# Mutations in a nanobody designed against a CENP-V/GFA domain-containing protein

The target was a CENP-V/GFA domain-containing protein from Pseudomonadota.

Target sequence: MTERTGGCACGAIKFRITAPFMGVGVCHCTDCQKATGGAPNYVALAPEASFEITQGEVKVYRSKGDSGKEVGRAFCPECGTPLWSKPAPFVAVKLGALDDNADLTPNLHLYTASAAPWHLMHEGIPAFPKMPPPLPQGE

Starting nanobody (the binder, numbered sequentially): EVQLVESGGGLVQPGGSLTLSCAASGFTFSEYLMAWYRQAPGKKRELVAFIDSDDEIVYMDSVKGRFTISRDNAKNSVYLQMNSLRAEDTAVYYCAAQDTTTMRKSWGQGTLVTVSS

Structure prediction before any mutation:
Amino acid sequence: MTERTGGCACGAIKFRITAPFMGVGVCHCTDCQKATGGAPNYVALAPEASFEITQGEVKVYRSKGDSGKEVGRAFCPECGTPLWSKPAPFVAVKLGALDDNADLTPNLHLYTASAAPWHLMHEGIPAFPKMPPPLPQGE
Amino acid sequence: EVQLVESGGGLVQPGGSLTLSCAASGFTFSEYLMAWYRQAPGKKRELVAFIDSDDEIVYMDSVKGRFTISRDNAKNSVYLQMNSLRAEDTAVYYCAAQDTTTMRKSWGQGTLVTVSS
Repeated sequence: MTERTGGCACGAIKFRITAPFMGVGVCHCTDCQKATGGAPNYVALAPEASFEITQGEVKVYRSKGDSGKEVGRAFCPECGTPLWSKPAPFVAVKLGALDDNADLTPNLHLYTASAAPWHLMHEGIPAFPKMPPPLPQGE
Repeated sequence: EVQLVESGGGLVQPGGSLTLSCAASGFTFSEYLMAWYRQAPGKKRELVAFIDSDDEIVYMDSVKGRFTISRDNAKNSVYLQMNSLRAEDTAVYYCAAQDTTTMRKSWGQGTLVTVSS
């Protein structure tokens, strides 16, 4: 069983994930660009129940996304580190918030229609102008 | 404050069925994610299935097609219907409630399921 850990830059927030990631996505939407302060948002998806905070309390910035649904973006209130968002029933964990992410490789692009033209794209993986079609759930 | 009480465990033959129940109190039940975990002897506790506050359901691969999770918000209860049981399903099954804002969990004391071969 692979356990992942992570937290913020100042150490006030710590969390863990106790199930394998379902994928590593690169979201190019303009909200994600603003949330990272740069190019796209790199996230690992985990089942919501497998994610838990082990130390500290986050602050959540809530806004409406392109779908009109509210999106909560969690960050450390002390140092500002962006940590995760919750597209239920999953948690999208920022790759930079993980303690060890060297083995993680993106396997899809989202919202490439708004991708920054100066950002070099990972090649050879599926890319969608907006959200991909929903994945089939197991039986 | 938060209390979770599992029931329905027992001894069952391979291929048999059991229904686990978890009665919850001390929180607004409809606003929490409810999950089942299990821990076999000598192994780490593992997620089995969950149903979130929006009634979205996720099953781990090891139980897909055999187990069904459901919740009854009027009775503050979550259930796990286990069908086609196998020896490797033998474990203590734990109910968990997760606050979707703080992402913190509360745990029940567990109920033992034994599948004898």

All structures and mutation effects were inferred from computational predictions, and none was measured.

## Step 1: Gln98Arg

Binder Gln98 in CDR3, which hydrogen-bonded to the backbone of target Glu48, was changed to arginine. The variant was predicted to bind far more weakly than the starting design, which remained the reference. It could not be placed reliably on the target, perhaps because arginine was too long to reproduce that bond.

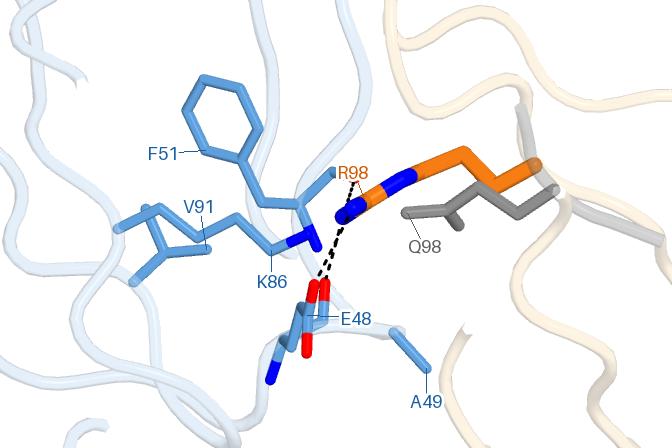
Gln98Arg near target Glu48, Ala49 and Phe51, with the old side chain in gray, the new one in orange and target residues in blue. In every panel, a dashed line is a polar contact in that particular model; the text follows the consensus of the predictions, so the two can differ.

## Step 2: Asp52Lys

Binder Asp52 in CDR2 lay near the like-charged target Glu48 and was mutated to lysine. This was predicted to weaken binding and was not kept. The binding mode became uncertain, so contacts could not explain why an apparently complementary charge did not help.

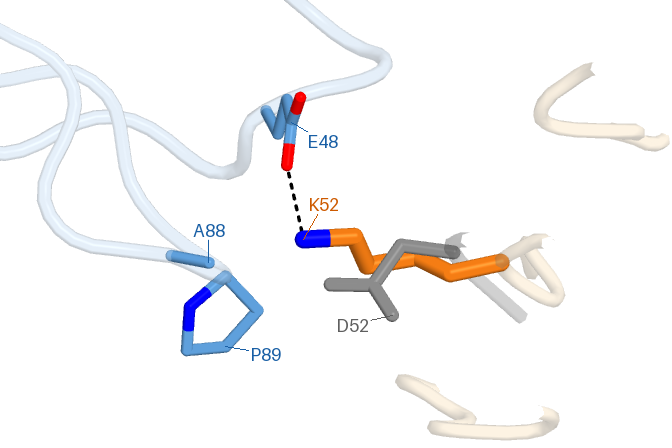
Asp52Lys with target Glu48, Ala88 and Pro89.

## Step 3: Thr101Glu

Glutamate replaced binder Thr101, a CDR3 residue that grazed target Lys86. Predicted binding was essentially unchanged, and threonine was retained. Glu101 formed a salt bridge with target Arg62, whose benefit may have been offset by the cost of desolvating the charges.

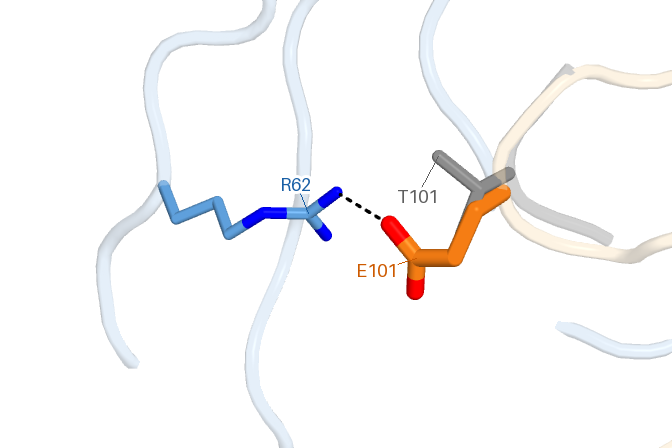
Thr101Glu with target Arg62.

## Step 4: Gln98Tyr and Thr102Ile

Two binder CDR3 residues were mutated together: Gln98, bonded to the target Glu48 backbone, became tyrosine, and Thr102, in marginal contact with target Ile53, became isoleucine. The pair was superior by the score and became the reference.

Tyr98 hydrogen-bonded to the backbones of target Glu48 and Phe51 and lay against both residues and Ala49, while Ile102 stayed peripheral. Binder Leu47 gained contact with target Pro47, the binder Lys105 backbone bonded to target Glu52, and binder Leu33 lost contact with target Ala49. Tyrosine's combination of ring and hydroxyl was a plausible cause, although neither mutation was tested alone.

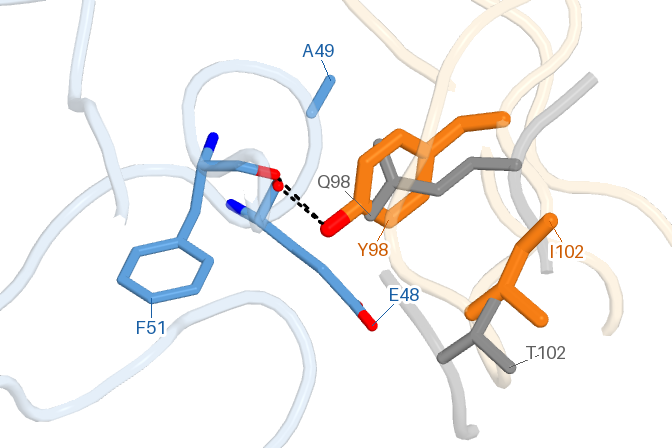
Gln98Tyr and Thr102Ile with target Glu48, Ala49 and Phe51.

## Step 5: Ile57Trp and Val58Ile

In the binder's CDR2, Ile57 brushed target Gln137 and Val58 rested on target Pro89 and Phe90; they became tryptophan and isoleucine, respectively. The variant was inferior by the score and was dropped. Trp57 lay against target Gln137 and Gly138, Ile58 kept valine's partners, and binder Lys64 lost contact with target Gly138. Added bulk against the target's probably flexible C-terminal tail may have offered little.

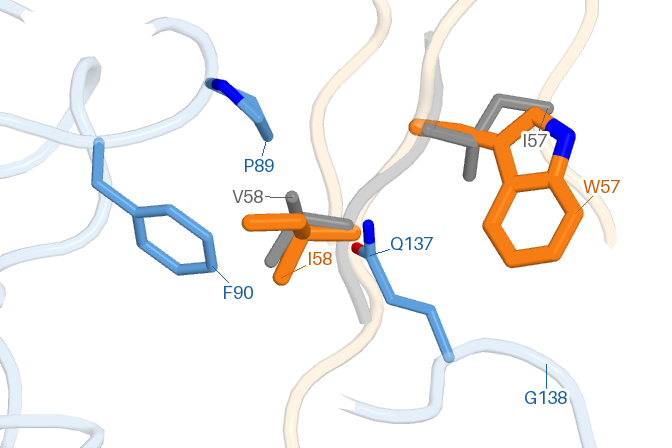
Ile57Trp and Val58Ile with target Pro89, Phe90, Gln137 and Gly138.

## Step 6: Ile57Thr and Met103Tyr

Binder Ile57, at the edge of target Gln137, became threonine, and binder Met103 in CDR3 became tyrosine. The methionine had nestled among target Phe51, Ile53, Trp84, Lys86 and Val91, with a main-chain hydrogen bond to the Ile53 backbone. Predicted binding was much weaker, and the reference stood. No dependable complex emerged; a rigid ring may have fitted methionine's pocket poorly, though Ile57Thr could have contributed.

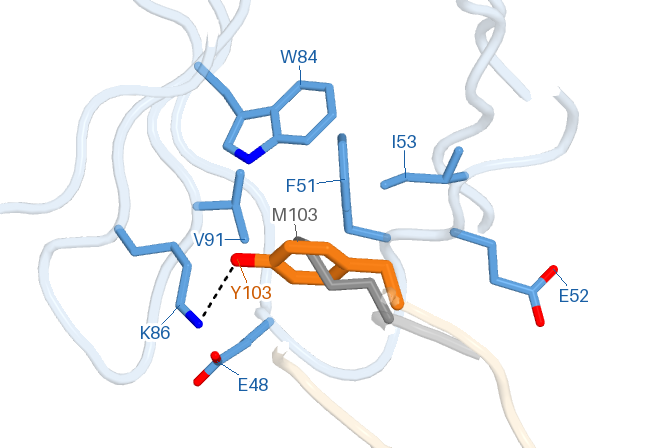
Met103Tyr with target Phe51, Ile53, Trp84, Lys86 and Val91.

## Step 7: Glu56Asn

Binder Glu56 in CDR2, which only skimmed target Ala88 and Pro89, was shortened to asparagine. This design was predicted to bind more tightly and became the reference. Asn56 settled against target Pro89, suggesting that a smaller, neutral side chain suited this nonpolar stretch of loop better than a carboxylate.

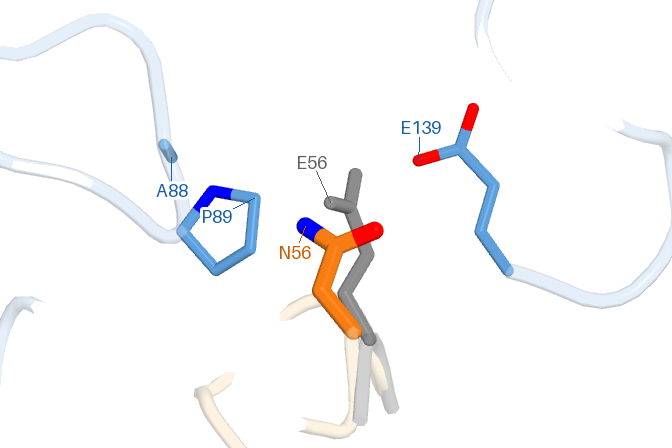
Glu56Asn with target Ala88, Pro89 and Glu139.

## Step 8: Arg104Phe

Phenylalanine replaced binder Arg104, whose side chain reached from CDR3 to hydrogen-bond with the backbone of target Ile53. The mutation was predicted to weaken binding greatly and was discarded. The interface could not be modelled with confidence, possibly because phenylalanine cannot donate that bond.

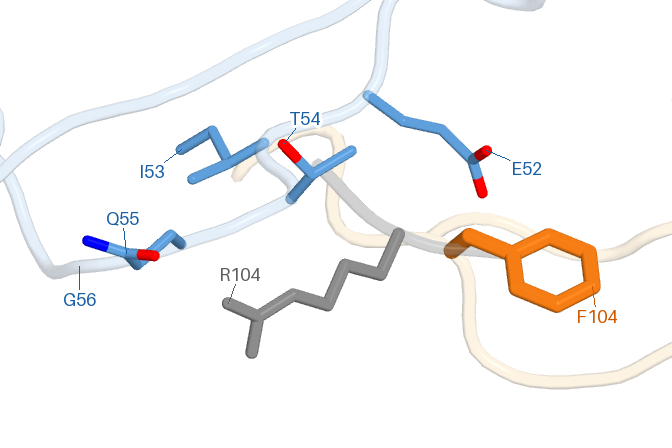
Arg104Phe, overlaid on the reference pose, with target Glu52, Ile53 and Thr54.

## Step 9: Arg104Met and Lys105Pro

Binder Arg104, the partner of target Ile53, became methionine, and its CDR3 neighbor Lys105 became proline. The lysine had bonded to the target Ala49 backbone and engaged target Glu52 through a salt bridge and its own main chain. The double mutant was far inferior by the score and was not kept. Its placement was unreliable; both side chains lack hydrogen-bond donors, and proline also removes the backbone NH, so either could have been responsible.

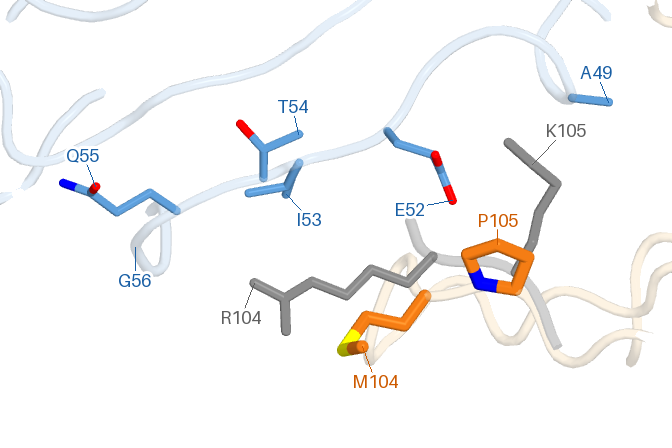
Arg104Met and Lys105Pro, overlaid on the reference pose, with target Ala49, Glu52 and Ile53.

## Step 10: Tyr98Ile and Ile102Asn

Binder Tyr98, which engaged target Glu48, Ala49 and Phe51, became isoleucine, while binder Ile102, lightly touching target Ile53, became asparagine. Weaker binding was predicted, leaving the reference unchanged.

Ile98 contacted only target Ala49, and Asn102 remained marginal. Binder Met103 gained contact with target Glu48 but lost target Trp84, Val91 and the backbone bond to Ile53. Removing tyrosine's hydrogen bonds may have loosened the loop, although the two mutations were not separated.

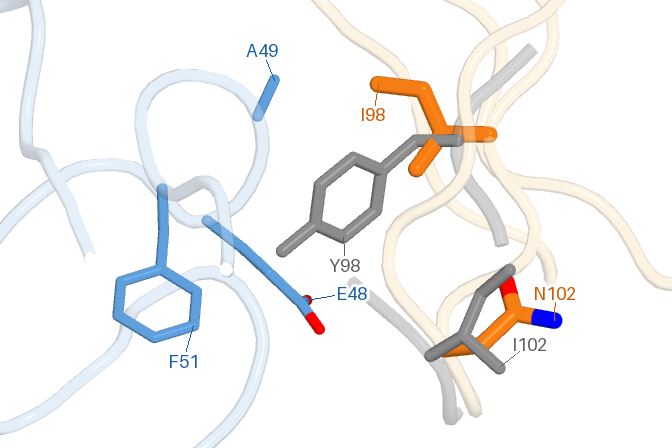
Tyr98Ile and Ile102Asn with target Glu48, Ala49 and Phe51.

## Step 11: Tyr98Trp

Binder Tyr98, with its bonds to the target Glu48 and Phe51 backbones, was exchanged for tryptophan. The variant was predicted to bind much more weakly and was set aside. No trustworthy arrangement was obtained. The indole was probably too bulky, and it lacked tyrosine's hydroxyl.

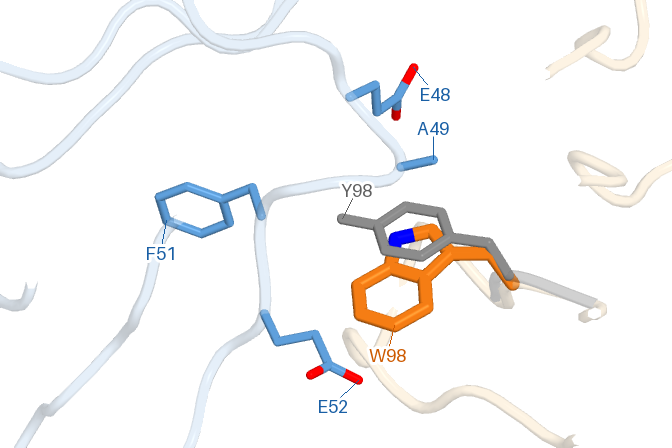
Tyr98Trp, overlaid on the reference pose, with target Glu48, Ala49 and Phe51.

## Step 12: Phe50Arg

Binder Phe50 in CDR2 covered target Pro47, Glu48, Ala49 and Pro89 and was mutated to arginine. By the score, the result was far inferior, so phenylalanine stayed. The binder's position was poorly defined, plausibly because a charged group could not replace a ring on this largely nonpolar patch.

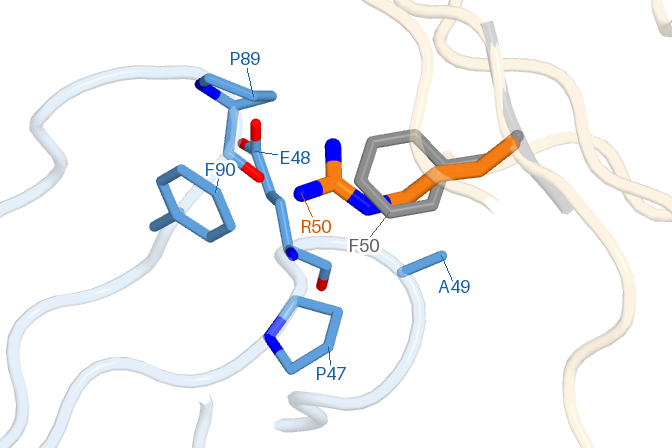
Phe50Arg, overlaid on the reference pose, with target Pro47, Glu48, Ala49 and Pro89.

## Step 13: Asp52Val and Arg104His

Valine replaced binder Asp52, near target Glu48, and histidine replaced binder Arg104, bonded to target Ile53. Together they were predicted to weaken binding sharply, and neither was retained. No reliable contacts could be assigned. Histidine may have been too short to reach the target backbone, but a cost from valine could not be excluded.

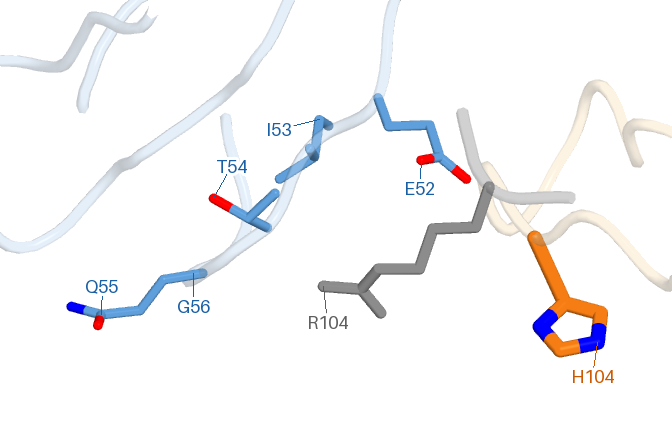
Arg104His, overlaid on the reference pose, with target Glu52, Ile53 and Thr54.

## Step 14: Arg104Leu

Binder Arg104, the hydrogen-bond donor to target Ile53, was changed to leucine alone. Much weaker binding was predicted, and arginine was kept. The complex was again ill-defined, consistent with a need for a long, polar side chain that none of the replacements at this position supplied.

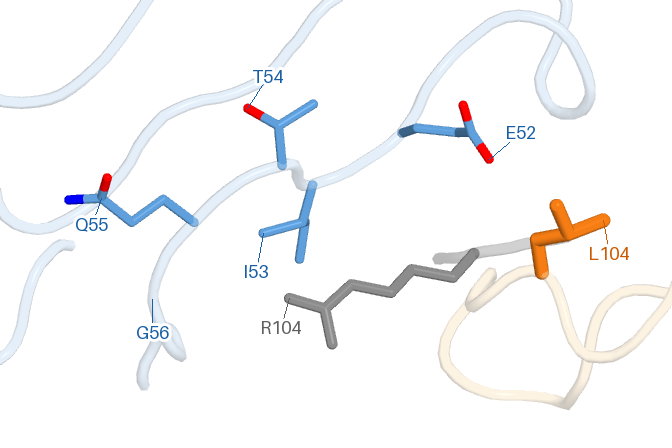
Arg104Leu, overlaid on the reference pose, with target Glu52 through Gly56.

## Step 15: Met103Phe

Binder Met103, seated among target Phe51, Ile53, Trp84, Lys86 and Val91, became phenylalanine. The variant was far inferior by the score and was not adopted.

Phe103 touched the same residues but lost the main-chain bond to target Ile53. The bonds from binder Arg104 to target Ile53 and from the binder Lys105 backbone to target Glu52 also disappeared. Binder Tyr98 no longer packed against target Phe51, although binder Thr100 gained contact with target Glu48. The ring probably displaced CDR3 from the target strand.

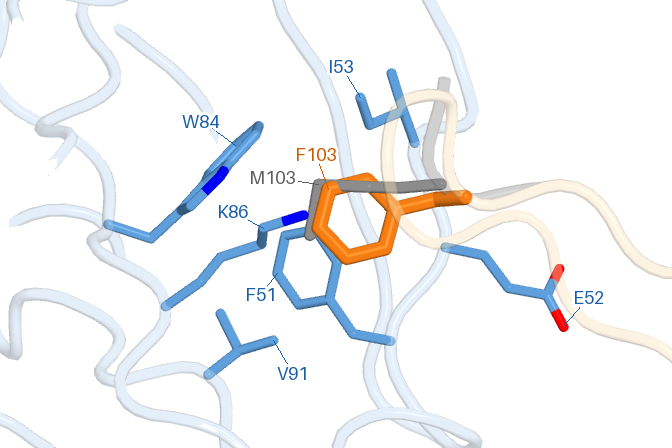
Met103Phe with target Phe51, Ile53, Trp84, Lys86 and Val91.

## Step 16: Ile102Val

Binder Ile102, which made only glancing contact with target Ile53, was trimmed to valine. The two designs were comparable by the score, and isoleucine remained. Val102 was equally peripheral, which probably explained why one carbon mattered little.

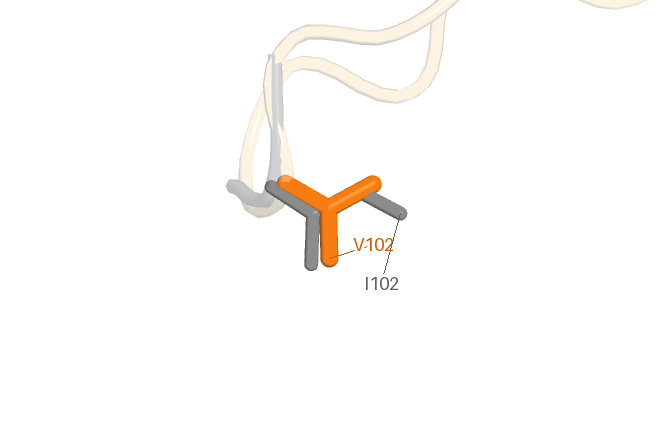
Ile102Val, with no target residue near enough to be drawn.

## Step 17: Lys105Asn

Asparagine replaced binder Lys105, which bonded to the target Ala49 backbone and formed both a salt bridge and a main-chain bond with target Glu52. The mutation was predicted to strengthen binding and was carried forward.

Asn105 preserved both hydrogen bonds and exchanged the salt bridge for a side-chain hydrogen bond to target Glu52. Binder Leu47 traded target Ala49 for Ala19, and binder Arg104 came near the like-charged target Arg16. A compact amide may have satisfied the same partners at a lower entropic cost than flexible lysine.

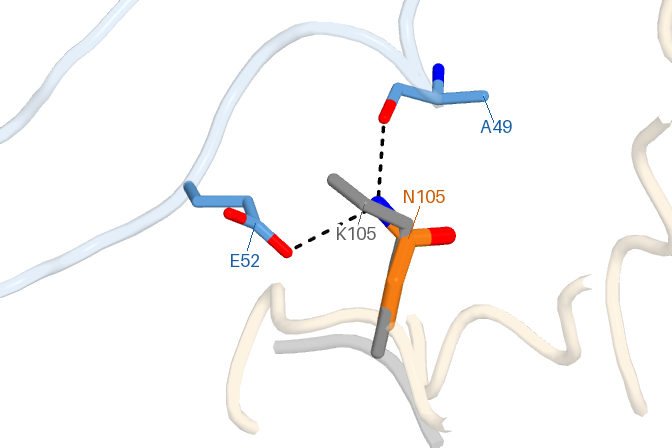
Lys105Asn with target Ala49 and Glu52.

## The design combining Glu56Asn, Gln98Tyr, Thr102Ile and Lys105Asn

The best design carried these four mutations. It was predicted to bind far more tightly than the starting nanobody, with a confidently modelled interface.

Final sequence: EVQLVESGGGLVQPGGSLTLSCAASGFTFSEYLMAWYRQAPGKKRELVAFIDSDDNIVYMDSVKGRFTISRDNAKNSVYLQMNSLRAEDTAVYYCAAYDTTIMRNSWGQGTLVTVSS

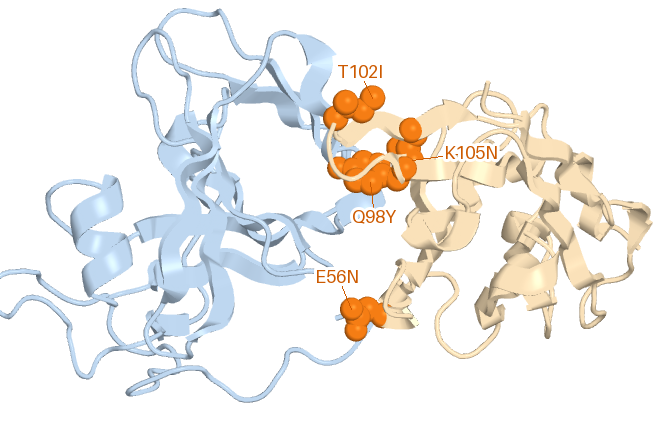
The final complex, with the target in pale blue, the binder in pale orange and side chains that differ from the start as orange spheres.

The predictions favored a CDR3 that hydrogen-bonded closely along target Glu48 to Ile53, largely to backbone atoms. On the binder, this meant tyrosine's ring and hydroxyl at 98, flexible methionine in the hydrophobic pocket at 103, arginine's long donor side chain at 104 and a short amide at 105. In CDR2, they favored aromatic Phe50 and neutral Asn56 against target Pro89. Binder framework residues Tyr37, Leu47 and Met60 also made contact but were not varied.

The predictions disfavored aromatic rings at binder position 103, arginine or tryptophan at 98, and every tested variant lacking Arg104. Charge pairing alone was a poor guide: positive residues at binder positions 50, 52 and 98, all near target Glu48, weakened predicted binding, and a new salt bridge at 101 brought no clear gain.